# Design review: a minibinder for the oligo-beta-mannoside-specific phosphotransferase enzyme IIB component

Target sequence, from Eubacteriales: MARKVKMMVLCASGMSSGLVVDSIIRHAGEYGVEADVHCSPSLRYRELDYNGLDIILIAPQVKSSTGDIMEYVKSLGLDIPYMNIPMREYGLVKGGEILKEALDVLDHYQE

Starting binder sequence: SQIRTLKRATKIAEKIVEALENGDEKRAEKLAKKIKKLVKKLEPEARRDLSSLLREFAGATTLADKLEELEQIKYEAILHLKFAEKMAAIAANQ

Modelled complex:
Amino acid sequence: MARKVKMMVLCASGMSSGLVVDSIIRHAGEYGVEADVHCSPSLRYRELDYNGLDIILIAPQVKSSTGDIMEYVKSLGLDIPYMNIPMREYGLVKGGEILKEALDVLDHYQE
Amino acid sequence: SQIRTLKRATKIAEKIVEALENGDEKRAEKLAKKIKKLVKKLEPEARRDLSSLLREFAGATTLADKLEELEQIKYEAILHLKFAEKMAAIAANQ
Repeated sequence: MARKVKMMVLCASGMSSGLVVDSIIRHAGEYGVEADVHCSPSLRYRELDYNGLDIILIAPQVKSSTGDIMEYVKSLGLDIPYMNIPMREYGLVKGGEILKEALDVLDHYQE
Repeated sequence: SQIRTLKRATKIAEKIVEALENGDEKRAEKLAKKIKKLVKKLEPEARRDLSSLLREFAGATTLADKLEELEQIKYEAILHLKFAEKMAAIAANQ
């Protein structure tokens, strides 16, 4: 478990989205990753601390706000990749599939 | 219970999809009214989330958009169902 990845899930609902966070963490070992994952309410995206994040995961309920959120993050001088979580994976709590896709995004971001 | 209500909401969302795909708009409207009533019985977080999606569904104008909103409603209800089941299991172990 050598690779460390710090992720934030932007969600509409904090309590139930904890299932998704836990699922990502449980599957991290399958990908050789030590995952530091937390969820934050998307309605307060201008109040959140984005420093140190490797990637932002946007819950499907938040998809329409992606542009505004990432424009704000960029305005802070931060260059962080993002991923829109597919609704099927989020609702079925497929943390392994979500993590795999997030790692693919992260790996291609620096190319 | 929250679990029973969420299970029913998930099933009704699937039935609305089926009705719309079969062109049965009357059945879809009847089922939409039923799911709206069920959602009002949910705890605040689930109620807020699903009510918001039901408003998006009501405002959708094309079949493709309606089906997309119903898919979101289904998976949102499933997420809340899984959460409710986890909380019930934790309570049972205390």

All structures and outcomes reported here were computed, not measured.

## The target's Ser13 loop and Gln61

The first variant changed binder glutamate 45 to phenylalanine and glutamate 76 to methionine. Glu45 had hydrogen-bonded to target Ser13 and Ser16 and touched Met15, while Glu76 had hydrogen-bonded to target Gln61. Against the starting design, the pair was predicted to win on binding by a wide margin, and it was carried forward. Phe45 lay against target Ser13 and Gly14, and Met76 spanned target Gln61 and Met87. Binder Arg48 and Asp49 gained hydrogen bonds to the target's Ser13 backbone and Gln61, respectively. Both nonpolar contact and these bonds may have helped.

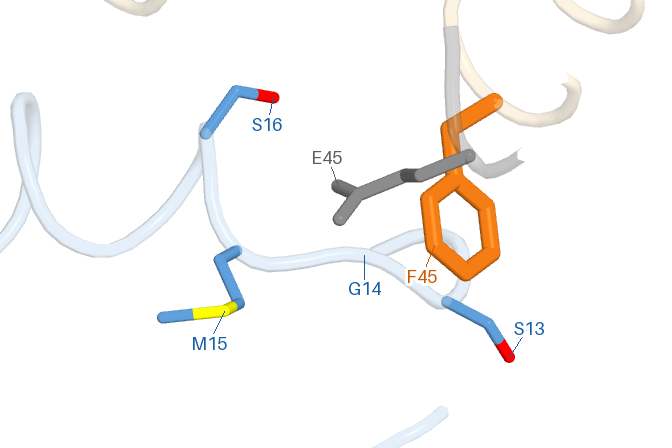
Glutamate 45 to phenylalanine, with the old side chain gray, the new one orange, and target Ser13 through Ser16 blue. Throughout, dashed lines are the polar contacts of just the one model drawn; the text counts only contacts that most of the models share.

Next came phenylalanine 45 to glutamate and glutamine 72 to aspartate. Phe45 had touched target Ser13 and Gly14, and Gln72 target Met87. With both applied, modelled binding strengthened, making this the best design so far. Glu45 hydrogen-bonded to the target's Ser16 side chain and the backbone of Met15 and Ser16, while Asp72 still met target Met87. Backbone amides at the start of a helix suit a carboxylate, which may explain the gain, although neither mutation was tested alone.

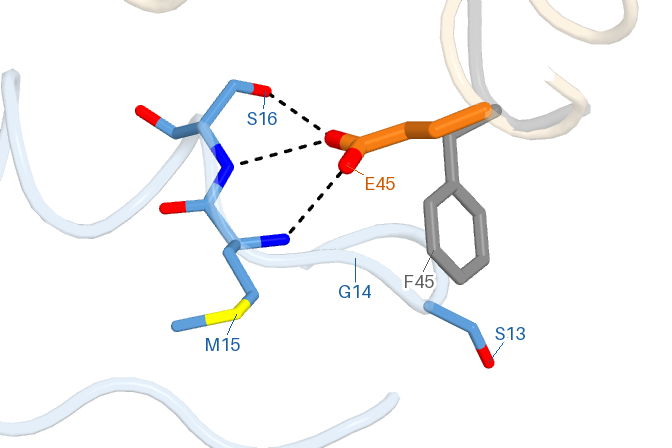
Phenylalanine 45 to glutamate, beside target Ser13 through Ser16.

## The target's Met87 to Val93 surface

Methionine 76 to leucine was paired with lysine 82 to tryptophan. Met76 had touched target Gln61 and Met87, and Lys82 target Leu92 and Val93. The predicted consequence for complex formation was a large loss, and the pair was dropped. Both replacements kept those partners, but binder Arg48 left target Ala12, and binder Leu79 lost a backbone hydrogen bond to target Gly91. The new shapes may have shifted the binder, though the contacts explain little of so large a loss.

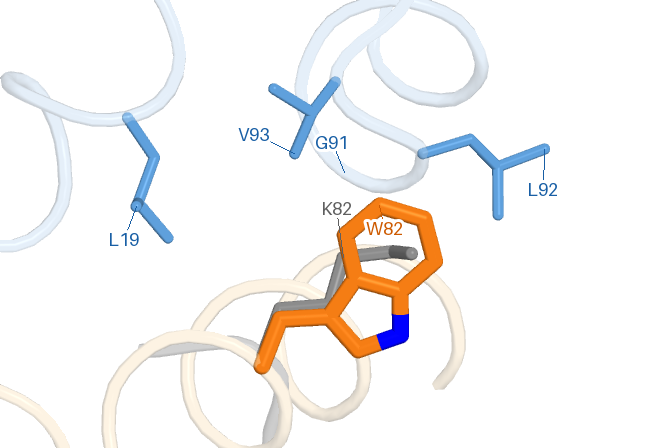
Lysine 82 to tryptophan, near target Leu19, Leu92 and Val93.

Another variant combined alanine 60 to leucine with tyrosine 75 to leucine. Ala60 sat in a loop without lasting target contact, whereas Tyr75, on the binder's fourth helix, rested against target Met87, Arg88 and Leu92. The computed verdict on binding was much worse, and the binder could not be placed reliably. Losing the ring may have mattered, but so may the loop change.

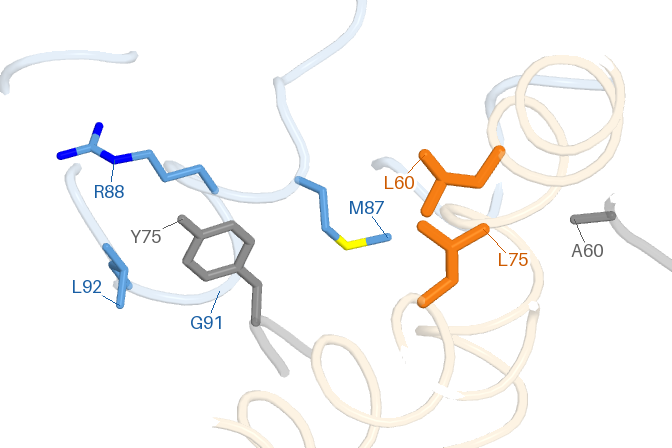
Tyrosine 75 to leucine and alanine 60 to leucine, laid onto the earlier design's pose, with target Met87, Arg88 and Leu92.

Tyrosine 75 to phenylalanine came with methionine 76 to glutamine, at neighbouring positions that both touched target Met87. Their expected effect was to weaken binding. Phe75 kept the tyrosine's partners, and Gln76 hydrogen-bonded to target Gln61, but binder Asp49 lost its hold on that residue. The glutamine may have displaced a more useful bond; the cost of the missing hydroxyl could not be separated out.

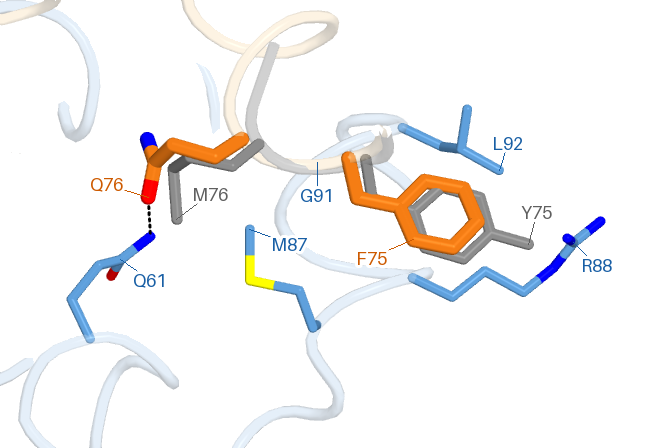
Tyrosine 75 to phenylalanine and methionine 76 to glutamine, with target Gln61, Met87, Arg88 and Leu92.

Glutamate 45 to serine and tyrosine 75 to serine shortened the side chains that met the target at Gly14 through Ser16 and at Met87, Arg88 and Leu92. Were both made, the prediction ran, recognition of the target would deteriorate. Each serine only grazed its site, probably for lack of reach. The loss was milder than in the Leu75 variant, so removing the ring seemed unlikely to explain that earlier result alone.

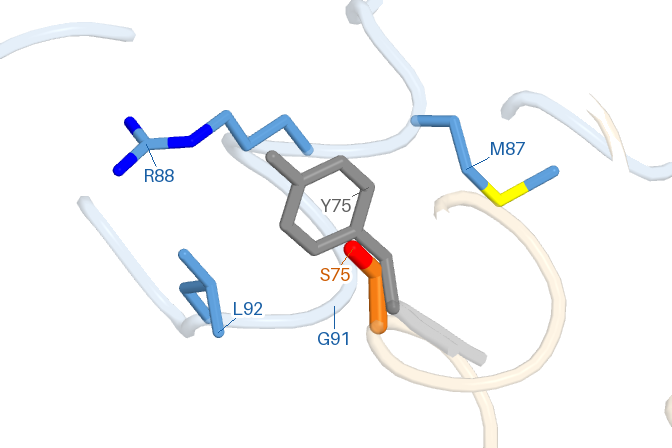
Tyrosine 75 to serine, facing target Met87, Arg88, Gly91 and Leu92.

## The target's Gln61 and the Met15 helix

Aspartate 49 to lysine was combined with aspartate 72 to serine. Asp49 had hydrogen-bonded to target Gln61, and Asp72 had touched target Met87. Against the best design so far, the pair was expected to lose on binding. Ser72 stayed by target Met87, but Lys49 turned to target Ala12 and the Ser13 backbone, and binder Leu53 came away from target Met87. The new contacts apparently did not repay those given up.

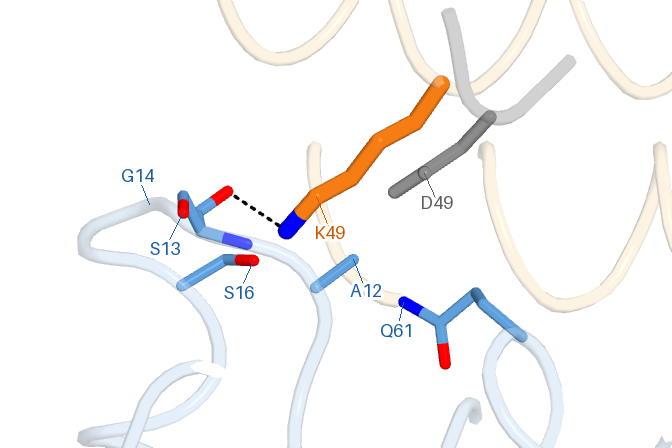
Aspartate 49 to lysine, with target Ala12, Ser13 and Gln61.

Aspartate 49 to proline accompanied phenylalanine 83 to lysine. Asp49 had engaged target Gln61, and Phe83 had covered target Met15, Ser16 and Leu19. With these applied, predicted binding weakened sharply. Pro49 touched target Met15, Lys83 retained only target Leu19, and binder Glu45 lost its bond to the target's Ser16 side chain. Proline may have strained the binder's third helix, while lysine brought charge to a largely nonpolar patch.

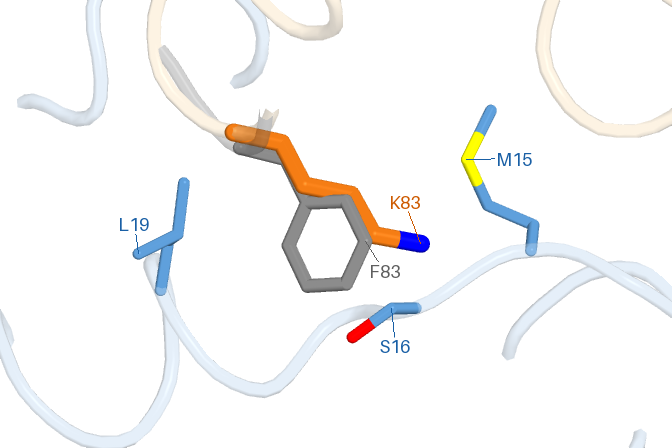
Phenylalanine 83 to lysine, beside target Met15, Ser16 and Leu19.

The same positions, facing target Gln61 and the Met15 helix, were also changed by aspartate 49 to phenylalanine and phenylalanine 83 to arginine. For complex formation, the computed result was a large loss. Phe49 touched target Ala12 and Gln61 without a hydrogen bond, and Arg83 met target Met15 and Ser16 but not Leu19. A ring at a polar site and a charge at a greasy one could each have contributed.

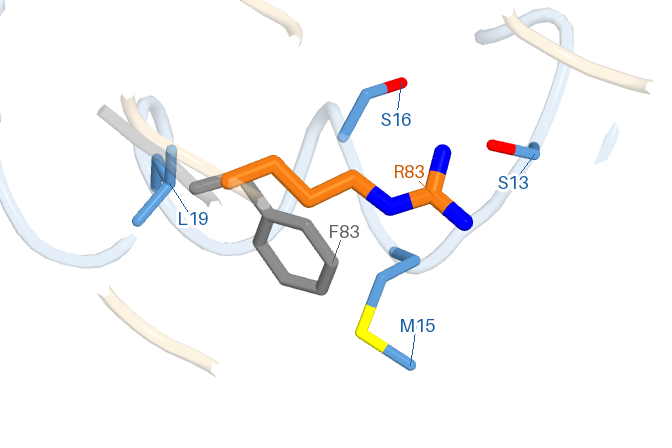
Phenylalanine 83 to arginine, with target Ser13, Met15, Ser16 and Leu19.

Leucine 79 to valine was tried with phenylalanine 83 to aspartate. Leu79 had lain against target Ser16, Tyr90 and Gly91, a helical turn from where Phe83 covered target Met15 and Leu19. The modelled verdict was far worse binding, with no dependable placement of the binder. Shrinking one hydrophobic side chain and charging its neighbour plausibly removed much of the interface's nonpolar centre.

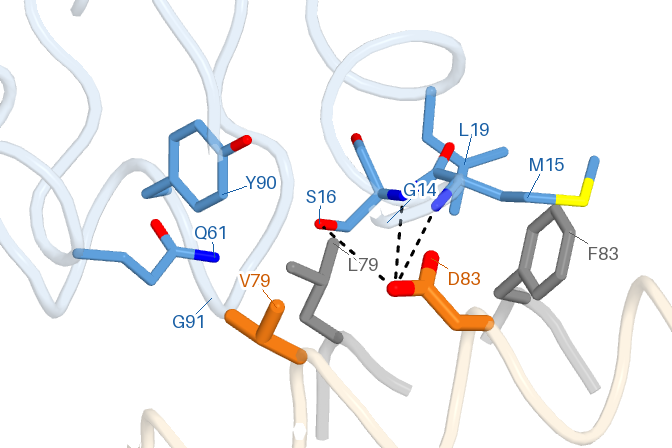
Leucine 79 to valine and phenylalanine 83 to aspartate, with target Met15, Ser16, Leu19 and Tyr90.

## The target's Ala12 to Ser16 segment

Glutamate 45 to serine was paired with arginine 48 to tryptophan. Glu45 had hydrogen-bonded to target Met15 and Ser16, while Arg48 had touched target Ala12 and bonded to the Ser13 backbone. What the pair did to predicted binding was weaken it. Ser45 only brushed target Ser13 and Gly14, and Trp48 found no lasting partner, so the lost hydrogen bonds were the likely cause.

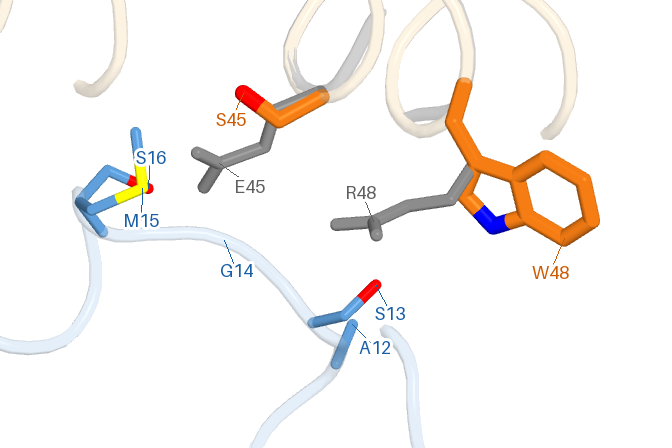
Glutamate 45 to serine and arginine 48 to tryptophan, along target Ala12 through Ser16.

Glutamate 45 to proline and tyrosine 75 to phenylalanine altered the binder's contacts with target Gly14 through Ser16 and with Met87, Arg88 and Leu92. With both made, recognition was expected to deteriorate greatly. Phe75 again kept its partners, but Pro45 held none, and the backbone bond from binder Leu79 to target Gly91 disappeared. Proline, which lacks the carboxylate and can distort a helix, seemed the likelier cause, though it was not isolated.

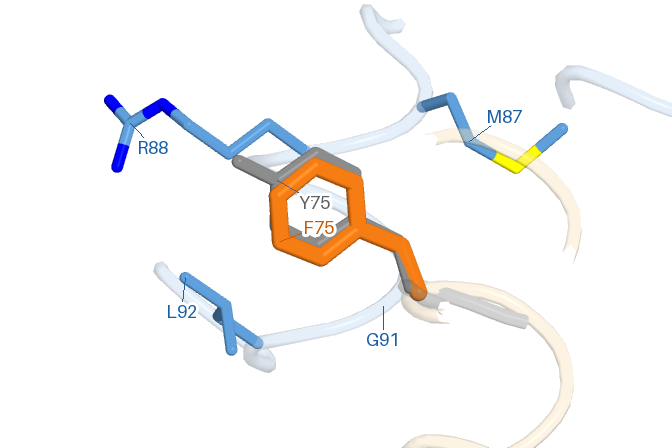
Tyrosine 75 to phenylalanine, against target Met87, Arg88, Gly91 and Leu92.

Glutamate 45 to glutamine came with leucine 53 to lysine. Glu45 had bonded to target Met15 and Ser16, and Leu53 had rested on target Met87. Against the best design so far, this variant was predicted to lose heavily on binding. Gln45 only skimmed target Ser13 through Ser16, and Lys53 made no sustained contact. A neutral amide may be a weaker partner for the helix end, and lysine a poor match for methionine.

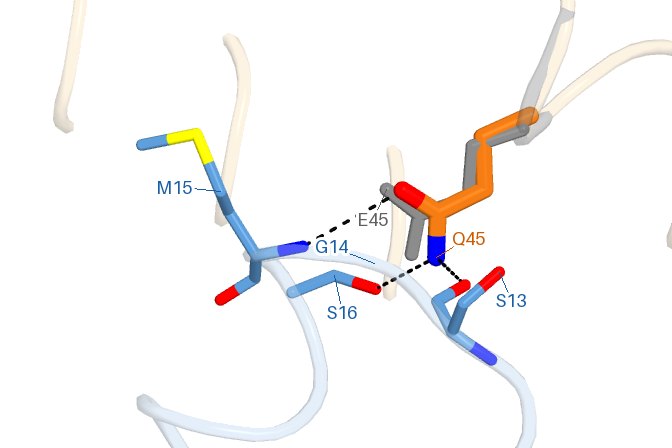
Glutamate 45 to glutamine, beside target Ser13 through Ser16.

## Between the target's Leu19 and Val93

Leucine 79 to aspartate was combined with lysine 82 to isoleucine. Leu79 had touched target Ser16, Tyr90 and Gly91, and Lys82 target Leu92 and Val93. When both were applied, computed binding weakened greatly, and no trustworthy arrangement of the complex emerged. Burying a carboxylate in place of leucine would probably be costly, although the isoleucine may have contributed.

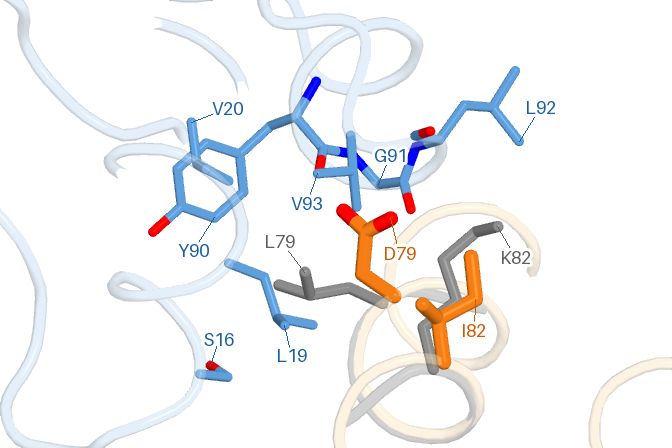
Leucine 79 to aspartate and lysine 82 to isoleucine, laid onto the earlier design's pose, with target Ser16, Leu19 and Tyr90 through Val93.

Leucine 53 to glycine and lysine 82 to histidine replaced, respectively, a partner of target Met87 and a partner of target Leu92 and Val93. The modelled consequence for complex formation was a loss. Gly53 no longer held the target, and His82 kept only target Val93. Reduced nonpolar contact was a plausible reason, and glycine may also have loosened the binder's third helix.

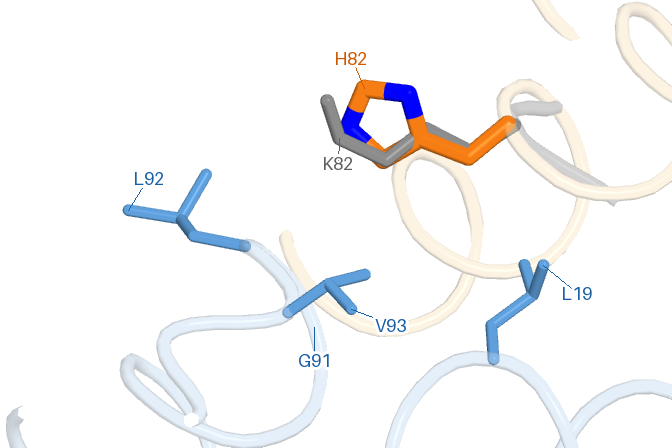
Lysine 82 to histidine, near target Leu19, Leu92 and Val93.

Leucine 70 to alanine accompanied leucine 79 to phenylalanine. Leu70 had made no regular target contact, while Leu79 had met target Ser16, Tyr90 and Gly91. The predicted verdict was improved binding, and this became the best design so far. Ala70 stayed out of contact. Phe79 kept the leucine's neighbours and also reached target Leu19 and Val93, although the backbone bond to Gly91 was gone and binder Lys82 left target Val93. The larger ring probably filled this space better, but an indirect effect of Ala70 could not be excluded.

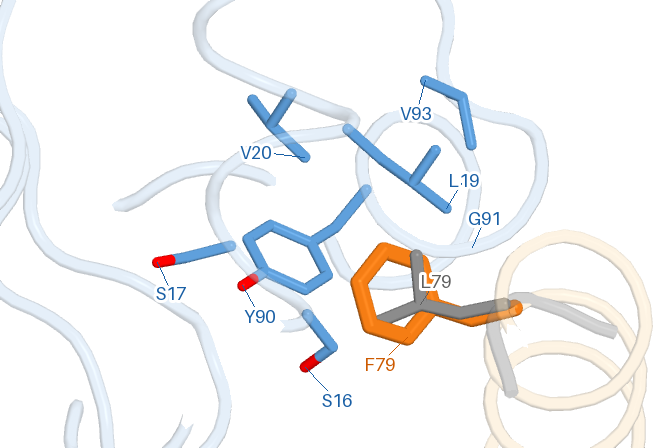
Leucine 79 to phenylalanine, among target Ser16, Leu19, Tyr90, Gly91 and Val93.

## Around the target's Ser13, Met15 and Gln61

On that background, arginine 48 to glutamate was paired with aspartate 49 to leucine. The old residues had hydrogen-bonded to the target's Ser13 backbone and Gln61, respectively. The expected effect on binding was to weaken it. Glu48 lost contact, Leu49 touched target Gln61 without bonding, and binder Glu45 lost its bonds to the target backbone. These polar contacts may therefore support one another.

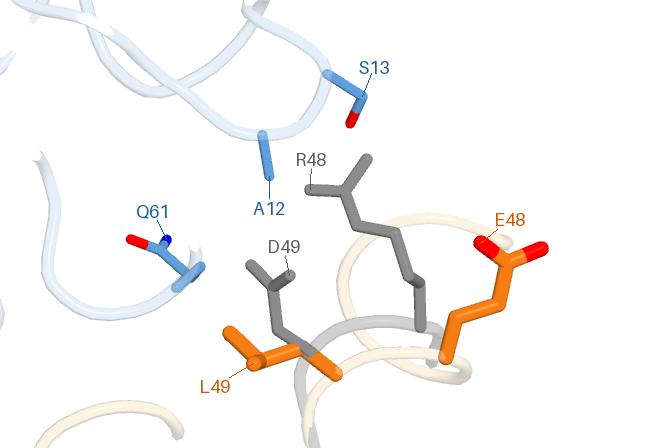
Aspartate 49 to leucine and arginine 48 to glutamate, with target Ala12, Ser13 and Gln61.

Aspartate 49 to alanine came with phenylalanine 83 to glutamate. Asp49 had bonded to target Gln61, and Phe83 had covered target Met15, Ser16 and Leu19. Were both made, recognition was predicted to deteriorate severely. Ala49 scarcely reached target Gln61, Glu83 kept only target Leu19, and binder Glu45 again lost its bonds to the target backbone. A charge probably suited position 83 poorly, though every such mutation had a companion.

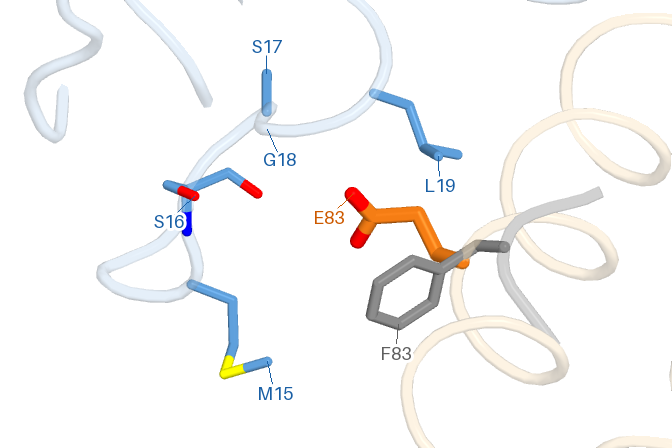
Phenylalanine 83 to glutamate, along target Met15 through Leu19.

## The whole interface

The overall best design differed from the start by leucine 70 to alanine, glutamine 72 to aspartate, glutamate 76 to methionine and leucine 79 to phenylalanine. Its predicted binding was far better, and its interface was modelled with confidence.

Final binder sequence: SQIRTLKRATKIAEKIVEALENGDEKRAEKLAKKIKKLVKKLEPEARRDLSSLLREFAGATTLADKLEEAEDIKYMAIFHLKFAEKMAAIAANQ

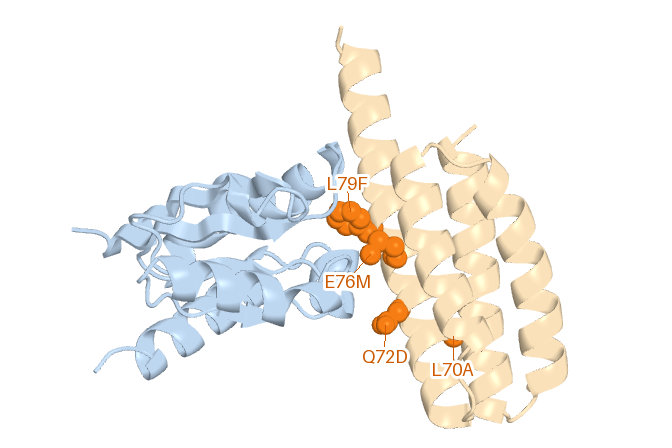
The final complex, with the target pale blue, the binder pale orange, and side chains that differ from the start as orange spheres.

The predictions favored a largely hydrophobic face on the binder's fourth helix. Phe79 sat between target Leu19 and Tyr90, Phe83 over target Met15 and Leu19, Tyr75 against target Met87, Arg88 and Leu92, and Met76 across target Gln61 and Met87. Around them, binder Leu53 and Asp72 met target Met87, binder Ile78 and Lys82 met target Leu92, and binder Lys86 formed a salt bridge with target Asp22, although positions 78 and 86 were never varied.

On the third helix, the predictions favored hydrogen-bonding side chains: Glu45 for the start of the target's Met15 helix, Arg48 for its Ser13 backbone and Asp49 for its Gln61. With the caution that mutations always came in pairs, they argued against charges at binder positions 79 and 83, proline in the third helix, and replacing Asp49, Leu53, Tyr75 or Lys82.